NrdR is a bacterial transcriptional repressor of ribonucleotide reductase genes. The site considered here is mostly helical, with a hydrophobic stretch flanked by charged residues and a neighbouring aromatic patch.

Target sequence: MKCHHCQSCENKVVESRDVADGDAIRRRRECLSCGYRFTTYERVERPSLVVVKRSGVRQLFSREKLLSGLQKACEKTPVTNMQLESFVGSIERELYGRGEPEVESVRIGELVMQGLPGLSEVAYVRFASVYRHFKDITGFEKELSKMRDARSSQVDPKSQSVKKQAKR

Starting 79-residue minibinder: SREAEKIFRLARELYELLNEMPMSEEQRRRATDAFERIIELASKEEITDETIEEMLDTFEQMINLAWEVAKDEGILNFQ

Predicted starting complex, target first:
């Protein structure tokens, strides 16, 4: 650990405490060469988490997208920002705790659906309504794909011609 | 045609879903125009492969509009 003042790597820890509900250790350090004091935080490194969207598109998990959606669902409810941060934190612990590099977006929606009633019934109803719309639209996409696949699997060169073009 | 009837039923169900969602006036006009096109195509006396393909394309346009409308709510943008 380099001192920013003199570039010495010799320092001692003068104070340590758990912070962020045990997710990090804050350490106050003193440089043994120049006496400069500085603070470091130690956290478990989290690997990147890829969210696989319903379309197959892959994006990095975004805490801020999740929080933003929940803030909208919780508008005009008694839910505080601290409650929302704690709820998002519980979702993150579940997602990262599995240790898998990818997660389907549907799974994130399910985790929200499971926990949101305990936070706010109103927010749950709003979220559930929008979540049901997403699932229903996905169902229509699957039906479209099935119909297009069925037409492709029926392909023989003559089956694609106008009905009146008989085999001659 | 069984294909045309199936596409019509799915498009009607999707149109009903769209009408449950908050749409702008422009989005509502697009939804109505697309469903009216499906009705017109399904009502033809002769349903060709070209007719079916246009019905599928129009149904896909309705699906894309439904996603646009659903995403405008902002609640599930992480999805």
């Amino acid at each position: 650990m380099k001192c920013h003042h003199c570039q010495s790597c010799e320092n001692k820890v003068v104070e340590s405490r758990d912070v962020a509900d045990g997710d990090a250790i804050r350490r106050r350090r003193e440089c043994l060469s120049c006496g400069y004091r500085f603070t470091t935080y130690e956290r478990v490194e989290r690997p990147s988490l890829v969210v696989v969207k319903r379309s197959g598109v892959r994006q990095l998990f975004s805490r801020e997208k999740l929080l933003s959606g929940l803030q909208k669902a919780c508008e005009k409810t008694p839910v505080t920002n601290m409650q929302l941060e704690s709820f998002v934190g519980s979702i993150e612990r579940e997602l990262y705790g599995r240790g898998e590099p990818e997660v389907e977006s549907v799974r994130i929606g399910e985790l929200v659906m499971q926990g949101l009633p305990g936070l706010s019934e109103v927010a749950y109803v709003r979220f559930a309504s929008v979540y049901r719309h997403f699932k229903d639209i996905t169902g229509f996409e699957k039906e479209l794909s099935k119909m297009r696949d069925a037409r492709s699997s029926q392909v023989d060169p003559k089956s694609q011609s106008v009905k009146k073009q008989a085999k001659r | 045609s069984r294909e045309a009837e199936k596409i019509f039923r799915l498009a009607r169900e999707l149109y009903e879903l769209l009408n449950e969602m908050p749409m702008s006036e422009e989005q509502r006009r697009r939804a109505t125009d697309a469903f009216e096109r499906i009705i017109e195509l399904a009502s033809k006396e002769e349903i060709t492969d070209e007719t079916i393909e246009e019905m599928l394309d129009t149904f896909e346009q309705m699906i894309n509009l439904a996603w646009e409308v659903a995403k405008d709510e902002g609640i599930l943008n992480f999805q």

The binder meets the site with its first and third helices and its tail. All structures and binding outcomes here are computed, and none is measured. Each variant edits the best design so far, and only improvements carry forward. Residues belong to the binder unless marked as the target's.

## Variant 1: Positions 20 and 60

Glu20 grazes target His133, while Glu60 touches target Leu144 and pairs with target Arg148. How do glutamine in place of Glu20 and aspartate in place of Glu60 alter recognition?

Prediction: Recognition is essentially unchanged.

The shorter acid keeps both its packing and its salt bridge, so the extra length seems unnecessary.

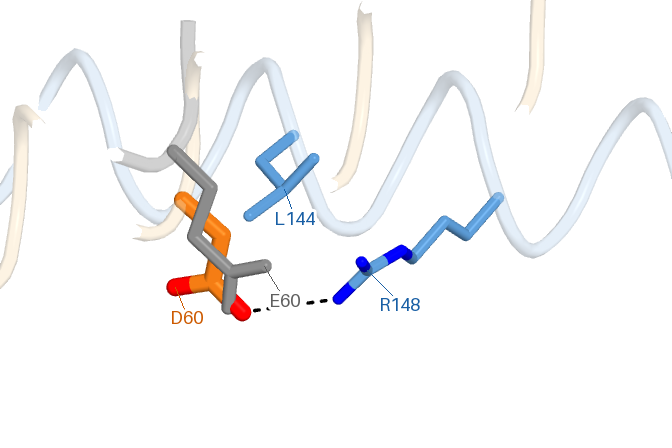
Aspartate in place of Glu60 beside target Leu144 and Arg148, with the old side chain gray, the new orange and the target blue. These views use one predicted model apiece and draw its polar contacts as dashes; the description keeps to bonds found in a majority of the models.

## Variant 2: Positions 8 and 79

Phe8 has no steady contact, while terminal Gln79 hydrogen-bonds to target Lys53 and Ser105 and touches target Phe134. Could tyrosine in place of Phe8 and methionine in place of Gln79 weaken the interaction?

Prediction: Unlikely; they should strengthen it, and both carry forward.

Met79 nestles among target Ser105, Val106, Gly109, Tyr131 and Phe134. Its flexible, nonpolar chain plausibly suits this patch, though Tyr8 could contribute indirectly.

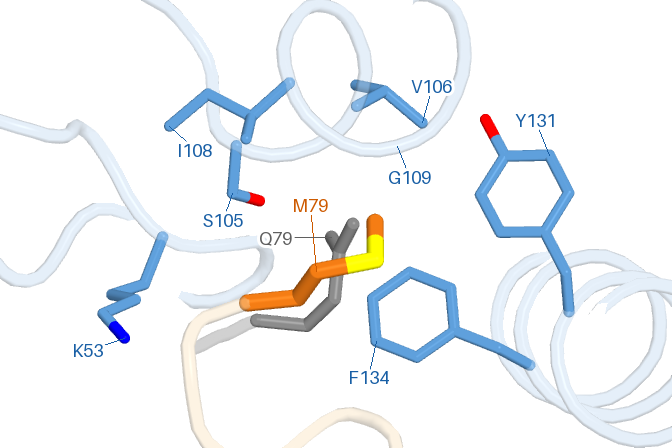
Methionine in place of Gln79, with target Ser105, Val106, Tyr131 and Phe134.

## Variant 3: Positions 46 and 49

Glu46 has no lasting contact, and Asp49 forms a salt bridge with target Arg151. How does affinity compare with glutamine in place of Glu46 and threonine in place of Asp49?

Prediction: It closely matches the best design so far.

Thr49 only brushes the arginine, whose other acidic partners may make this bridge dispensable.

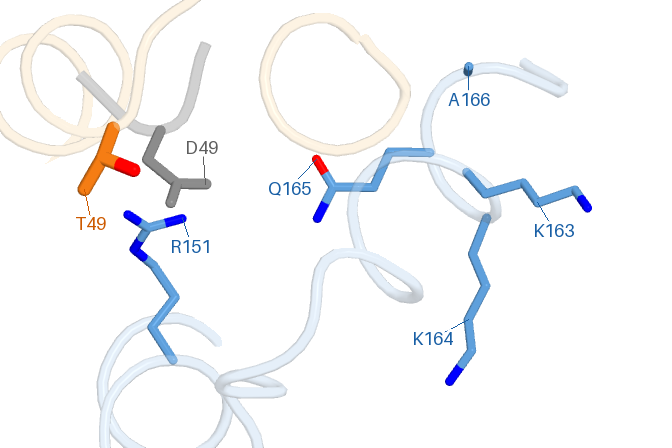
Threonine in place of Asp49, near target Arg151.

## Variant 4: Positions 60, 63 and 78

Glu60 pairs with target Arg148, Ile63 touches target Phe140, Glu141 and Leu144, and Phe78 lies against target Lys65, Leu66, Ile108 and Phe127. Would tyrosine in place of Glu60, valine in place of Ile63 and methionine in place of Phe78 improve the binder?

Prediction: No, a setback.

Tyr60 loses the salt bridge, Val63 reaches only target Glu141, and Met78 leaves target Lys65 and Ile108. Any of these losses could contribute.

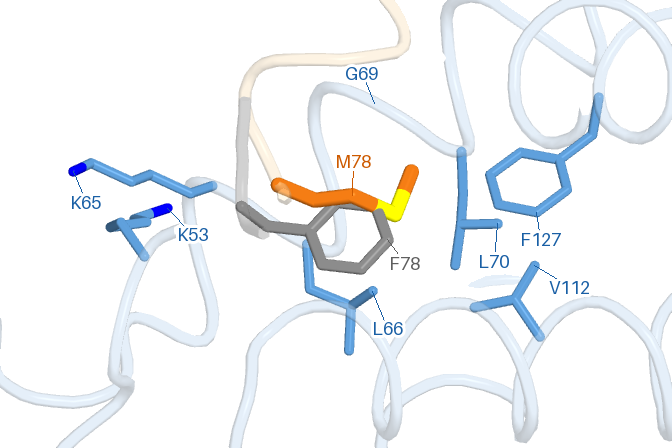
Methionine in place of Phe78, with target Leu66, Gly69 and Phe127.

## Variant 5: Positions 67 and 73

On the third helix, Trp67 touches target Arg54, Phe134, Ile137 and Thr138 and hydrogen-bonds to target Glu141. Glu73 skims target Lys72 and Val130. Does binding rise with phenylalanine in place of Trp67 and glutamine in place of Glu73?

Prediction: Yes, it rises, and both edits stay.

Phe67 preserves the packing without the hydrogen bond, and Gln73 settles against target Val130. The smaller ring may fit better, or a neutral amide may suit the nonpolar valine better than an acid does.

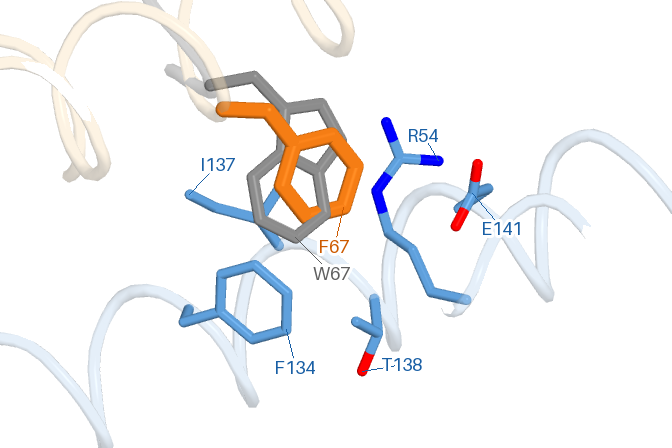
Phenylalanine in place of Trp67, with target Arg54, Phe134, Ile137 and Glu141.

## Variant 6: Positions 49 and 73

Asp49 pairs with target Arg151, and Gln73 rests on target Val130. How do glutamate in place of Asp49 and tryptophan in place of Gln73 alter recognition?

Prediction: Recognition worsens sharply.

Glu49 keeps the bridge, and Trp73 adds target Lys72 and Ala73, so the contacts don't explain the drop. The bulky ring may be hard to accommodate.

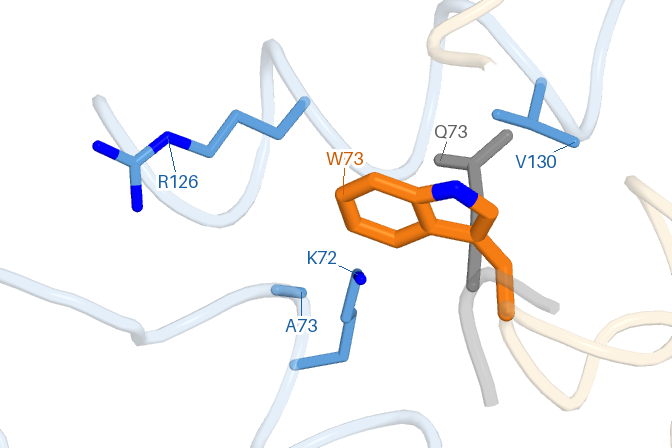
Tryptophan in place of Gln73 near target Lys72, Ala73 and Val130, with the old binder laid onto the new pose.

## Variant 7: Positions 2 and 52

Arg2 has no steady partner, while Ile52 leans on target Arg151. Could valine in place of Arg2 and glutamine in place of Ile52 weaken the interaction?

Prediction: Unlikely; it should stay similar.

Gln52 hydrogen-bonds to target Arg151 as Asp49 loses its bridge, perhaps an even trade.

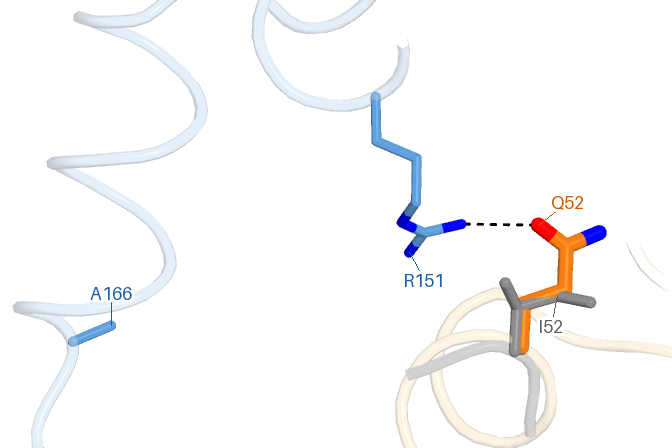
Glutamine in place of Ile52, beside target Arg151.

## Variant 8: Positions 20 and 76

Glu20 grazes target His133, and the tail's Leu76 sits among target Phe127, Val130, Tyr131 and Phe134. How does affinity compare with glutamine in place of Glu20 and phenylalanine in place of Leu76?

Prediction: It falls far short of the best design so far.

Phe76 keeps the same neighbours, so contacts alone give little explanation. Since Gln20 is tolerated in variant 1, suspicion falls on a rigid ring crowding a leucine-sized space.

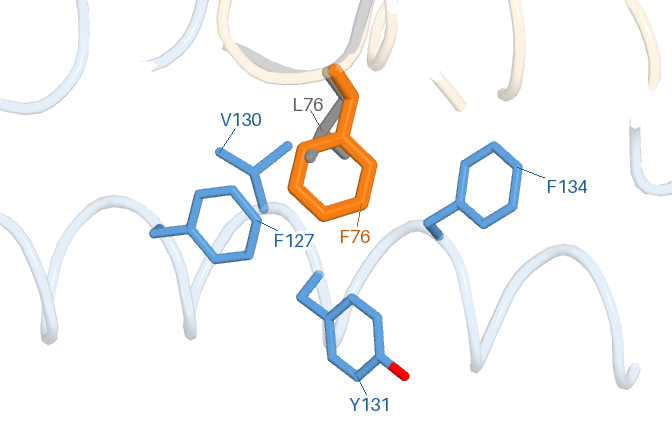
Phenylalanine in place of Leu76, with target Phe127, Val130, Tyr131 and Phe134.

## Variant 9: Positions 47 and 78

Ile47 makes no lasting contact, while Phe78's neighbours include target Leu66, Ile108 and Phe127. Would valine in place of Ile47 and isoleucine in place of Phe78 improve the binder?

Prediction: No, it's a lateral change.

Ile78 meets target Phe61, Leu66 and Ile108, and Asn77 gains a hydrogen bond to target Ser68. A ring appears optional here.

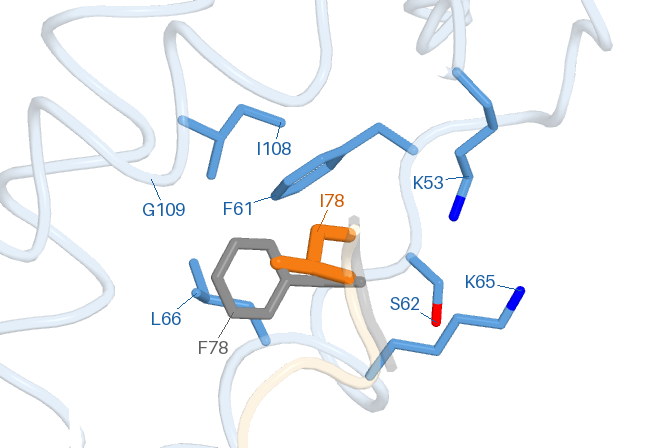
Isoleucine in place of Phe78, with target Phe61, Leu66 and Ile108.

## Variant 10: Positions 67 and 74

Phe67 covers the patch around target Phe134 and Ile137, and Gly74 skims target Ser68, Gly69 and Lys72. Does binding rise with asparagine in place of Phe67 and aspartate in place of Gly74?

Prediction: No, it falls.

Asn67 hydrogen-bonds to target Arg54 and Glu141, probably poor compensation for the ring's packing. Asp74 gains no contact and may restrict the loop.

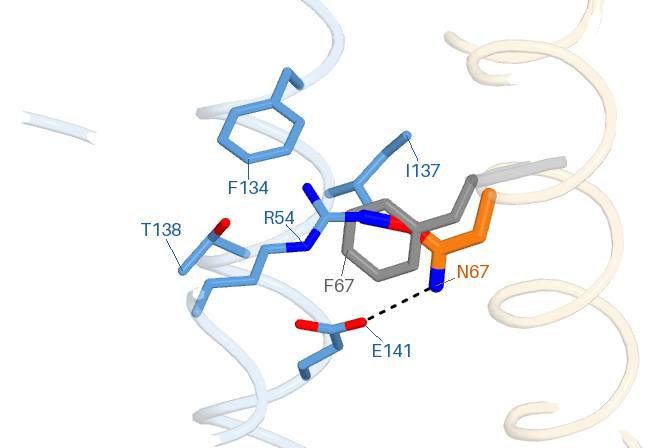
Asparagine in place of Phe67, with target Arg54, Phe134 and Glu141.

## Variant 11: Positions 52 and 59

Ile52 touches target Arg151, and Phe59, midway along the third helix, meets target Phe140, Leu144 and Met147. How do valine in place of Ile52 and tyrosine in place of Phe59 alter recognition?

Prediction: Recognition stays about the same.

Both retain their packing. Tyr59 adds a hydrogen bond to the backbone of target Phe140, which may merely repay the cost of taking its hydroxyl out of water.

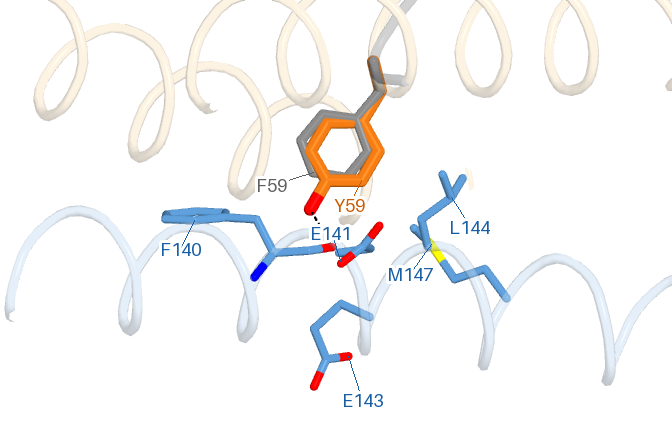
Tyrosine in place of Phe59, with target Phe140, Leu144 and Met147.

## Variant 12: Positions 49 and 56

Asp49 pairs with target Arg151, and Leu56 rests against target Leu144 and Met147. Could proline in place of Asp49 and histidine in place of Leu56 weaken the interaction?

Prediction: Unlikely; it should stay similar.

Pro49 makes a backbone hydrogen bond to target Arg151, and His56 additionally reaches target Arg148 and Arg151. These may offset the salt bridges lost at positions 49 and 53.

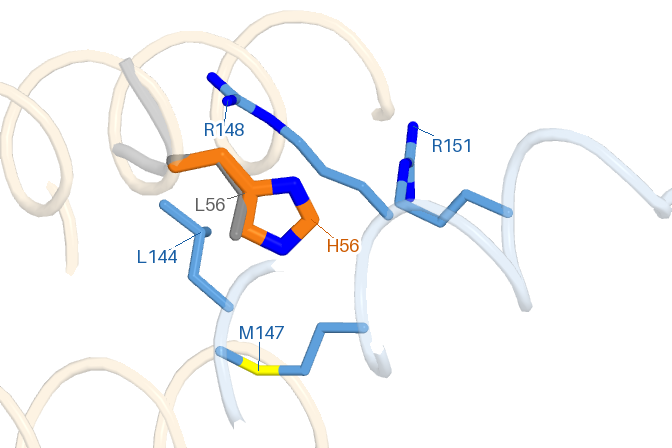
Histidine in place of Leu56, with target Leu144, Met147, Arg148 and Arg151.

## Variant 13: Positions 1 and 6

Ser1 has no steady contact, while Lys6 pairs with target Glu143 and touches target Met147. How does affinity compare with asparagine in place of Ser1 and histidine in place of Lys6?

Prediction: It closely matches the best design so far.

His6 keeps only the methionine contact, suggesting that the salt bridge adds little.

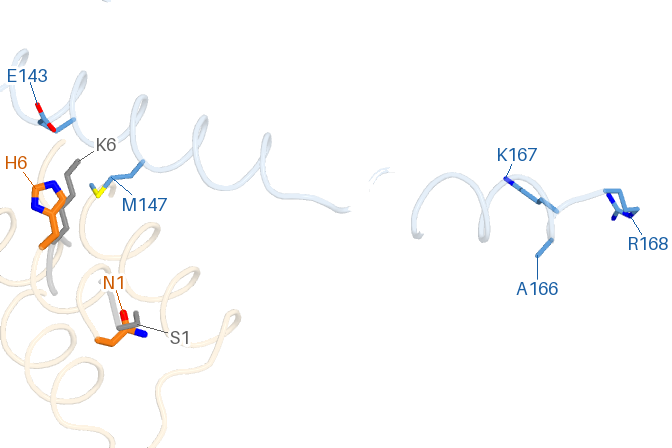
Histidine in place of Lys6 and asparagine in place of Ser1, with target Glu143 and Met147.

## Variant 14: Positions 46 and 59

Glu46 lacks a regular partner, whereas Phe59 contacts target Phe140, Leu144 and Met147. Would tryptophan in place of Glu46 and histidine in place of Phe59 improve the binder?

Prediction: No, it's a sideways move.

Trp46 finds no partner, His59 makes only faint contact, and Leu10 loses some packing. The contacts don't explain why this costs so little.

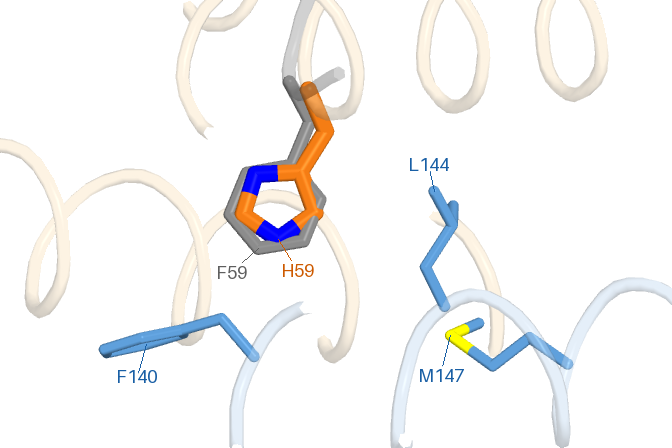
Histidine in place of Phe59, with target Phe140, Leu144 and Met147.

## Variant 15: Positions 10 and 59

From different helices, Leu10 and Phe59 both press against target Phe140 and Met147. Does binding rise with valine in place of Leu10 and arginine in place of Phe59?

Prediction: No, it falls steeply.

The binder can no longer be placed reliably, so its contacts are unknown. Shortening one side chain while bringing a charge onto this hydrophobic surface is a plausible cause.

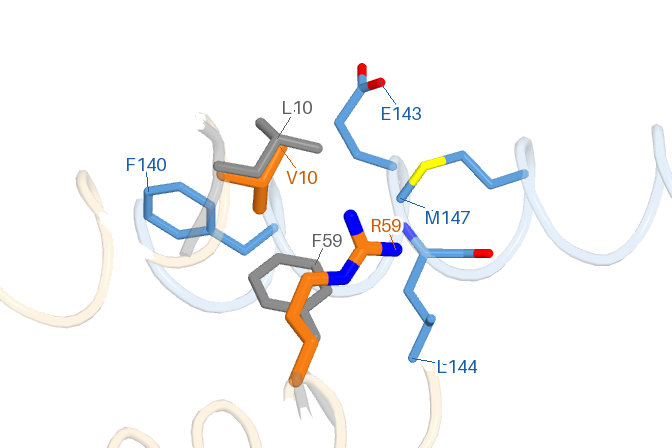
Valine in place of Leu10 and arginine in place of Phe59, laid onto the earlier design's pose beside target Phe140, Leu144 and Met147.

## Variant 16: Positions 17, 70 and 77

Leu17 touches target His133, Ala70 grazes target Val130 and Ile137, and Asn77 brushes target Lys53 and Lys65. How do valine in place of Leu17, valine in place of Ala70 and proline in place of Asn77 alter recognition?

Prediction: Recognition improves, and all three edits stay.

Val70 reaches target Phe134 and Pro77 meets target Lys65 and Gly69, although Val17 makes only light contact and Phe78 loses its backbone hydrogen bond to target Lys53. Fuller packing and a stiffer tail may both help.

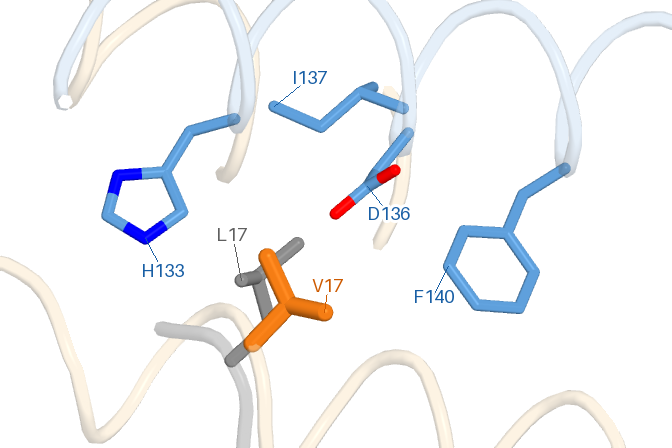
Valine in place of Leu17, with target His133, Asp136 and Phe140.

## Variant 17: Positions 3 and 53

Glu3 and Glu53 both form salt bridges with target Arg151. Could aspartate in place of Glu3 and glutamine in place of Glu53 weaken the interaction?

Prediction: Unlikely; it should stay similar.

Both bridges disappear, but Asp49 adds a backbone hydrogen bond to that arginine, which may compensate.

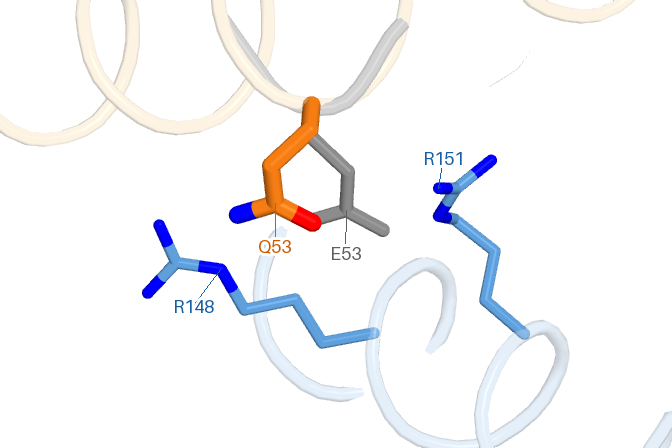
Glutamine in place of Glu53, with target Arg148 and Arg151.

## What NrdR wants from a binder

The overall best is variant 16, predicted to bind far better than the start. It carries Tyr8, Val17, Phe67, Val70, Gln73, Pro77 and Met79.

Final sequence: SREAEKIYRLARELYEVLNEMPMSEEQRRRATDAFERIIELASKEEITDETIEEMLDTFEQMINLAFEVVKDQGILPFM

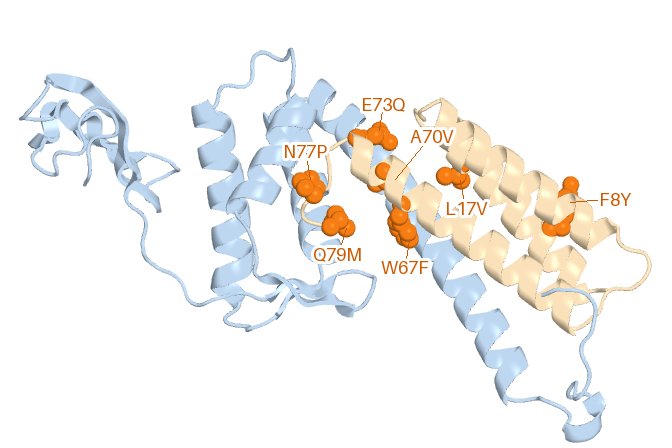
The final complex, with the target pale blue, the binder pale orange and side chains that differ from the start as orange spheres.

The predictions favor well-fitted nonpolar packing in two areas. Leu10, Leu56, Phe59 and Ile63 cover target Phe140, Leu144 and Met147, with tyrosine or histidine tolerated at 59. Phe67, Val70, Ile75 and Leu76 cover the patch around target Phe127 and Phe134. Nearby, the favored design has glutamine at 73, proline at 77 and methionine at 79, while 78 accepts phenylalanine or isoleucine. Individual salt bridges to target Glu143 and Arg151 look replaceable.

Because the edits come in groups, the warnings are inferences. The predictions argue against bulky rings at 73 and 76, a small polar residue at 67 together with aspartate at 74, arginine at 59 beside a shortened residue 10, and giving up contacts at 60, 63 and 78 at once.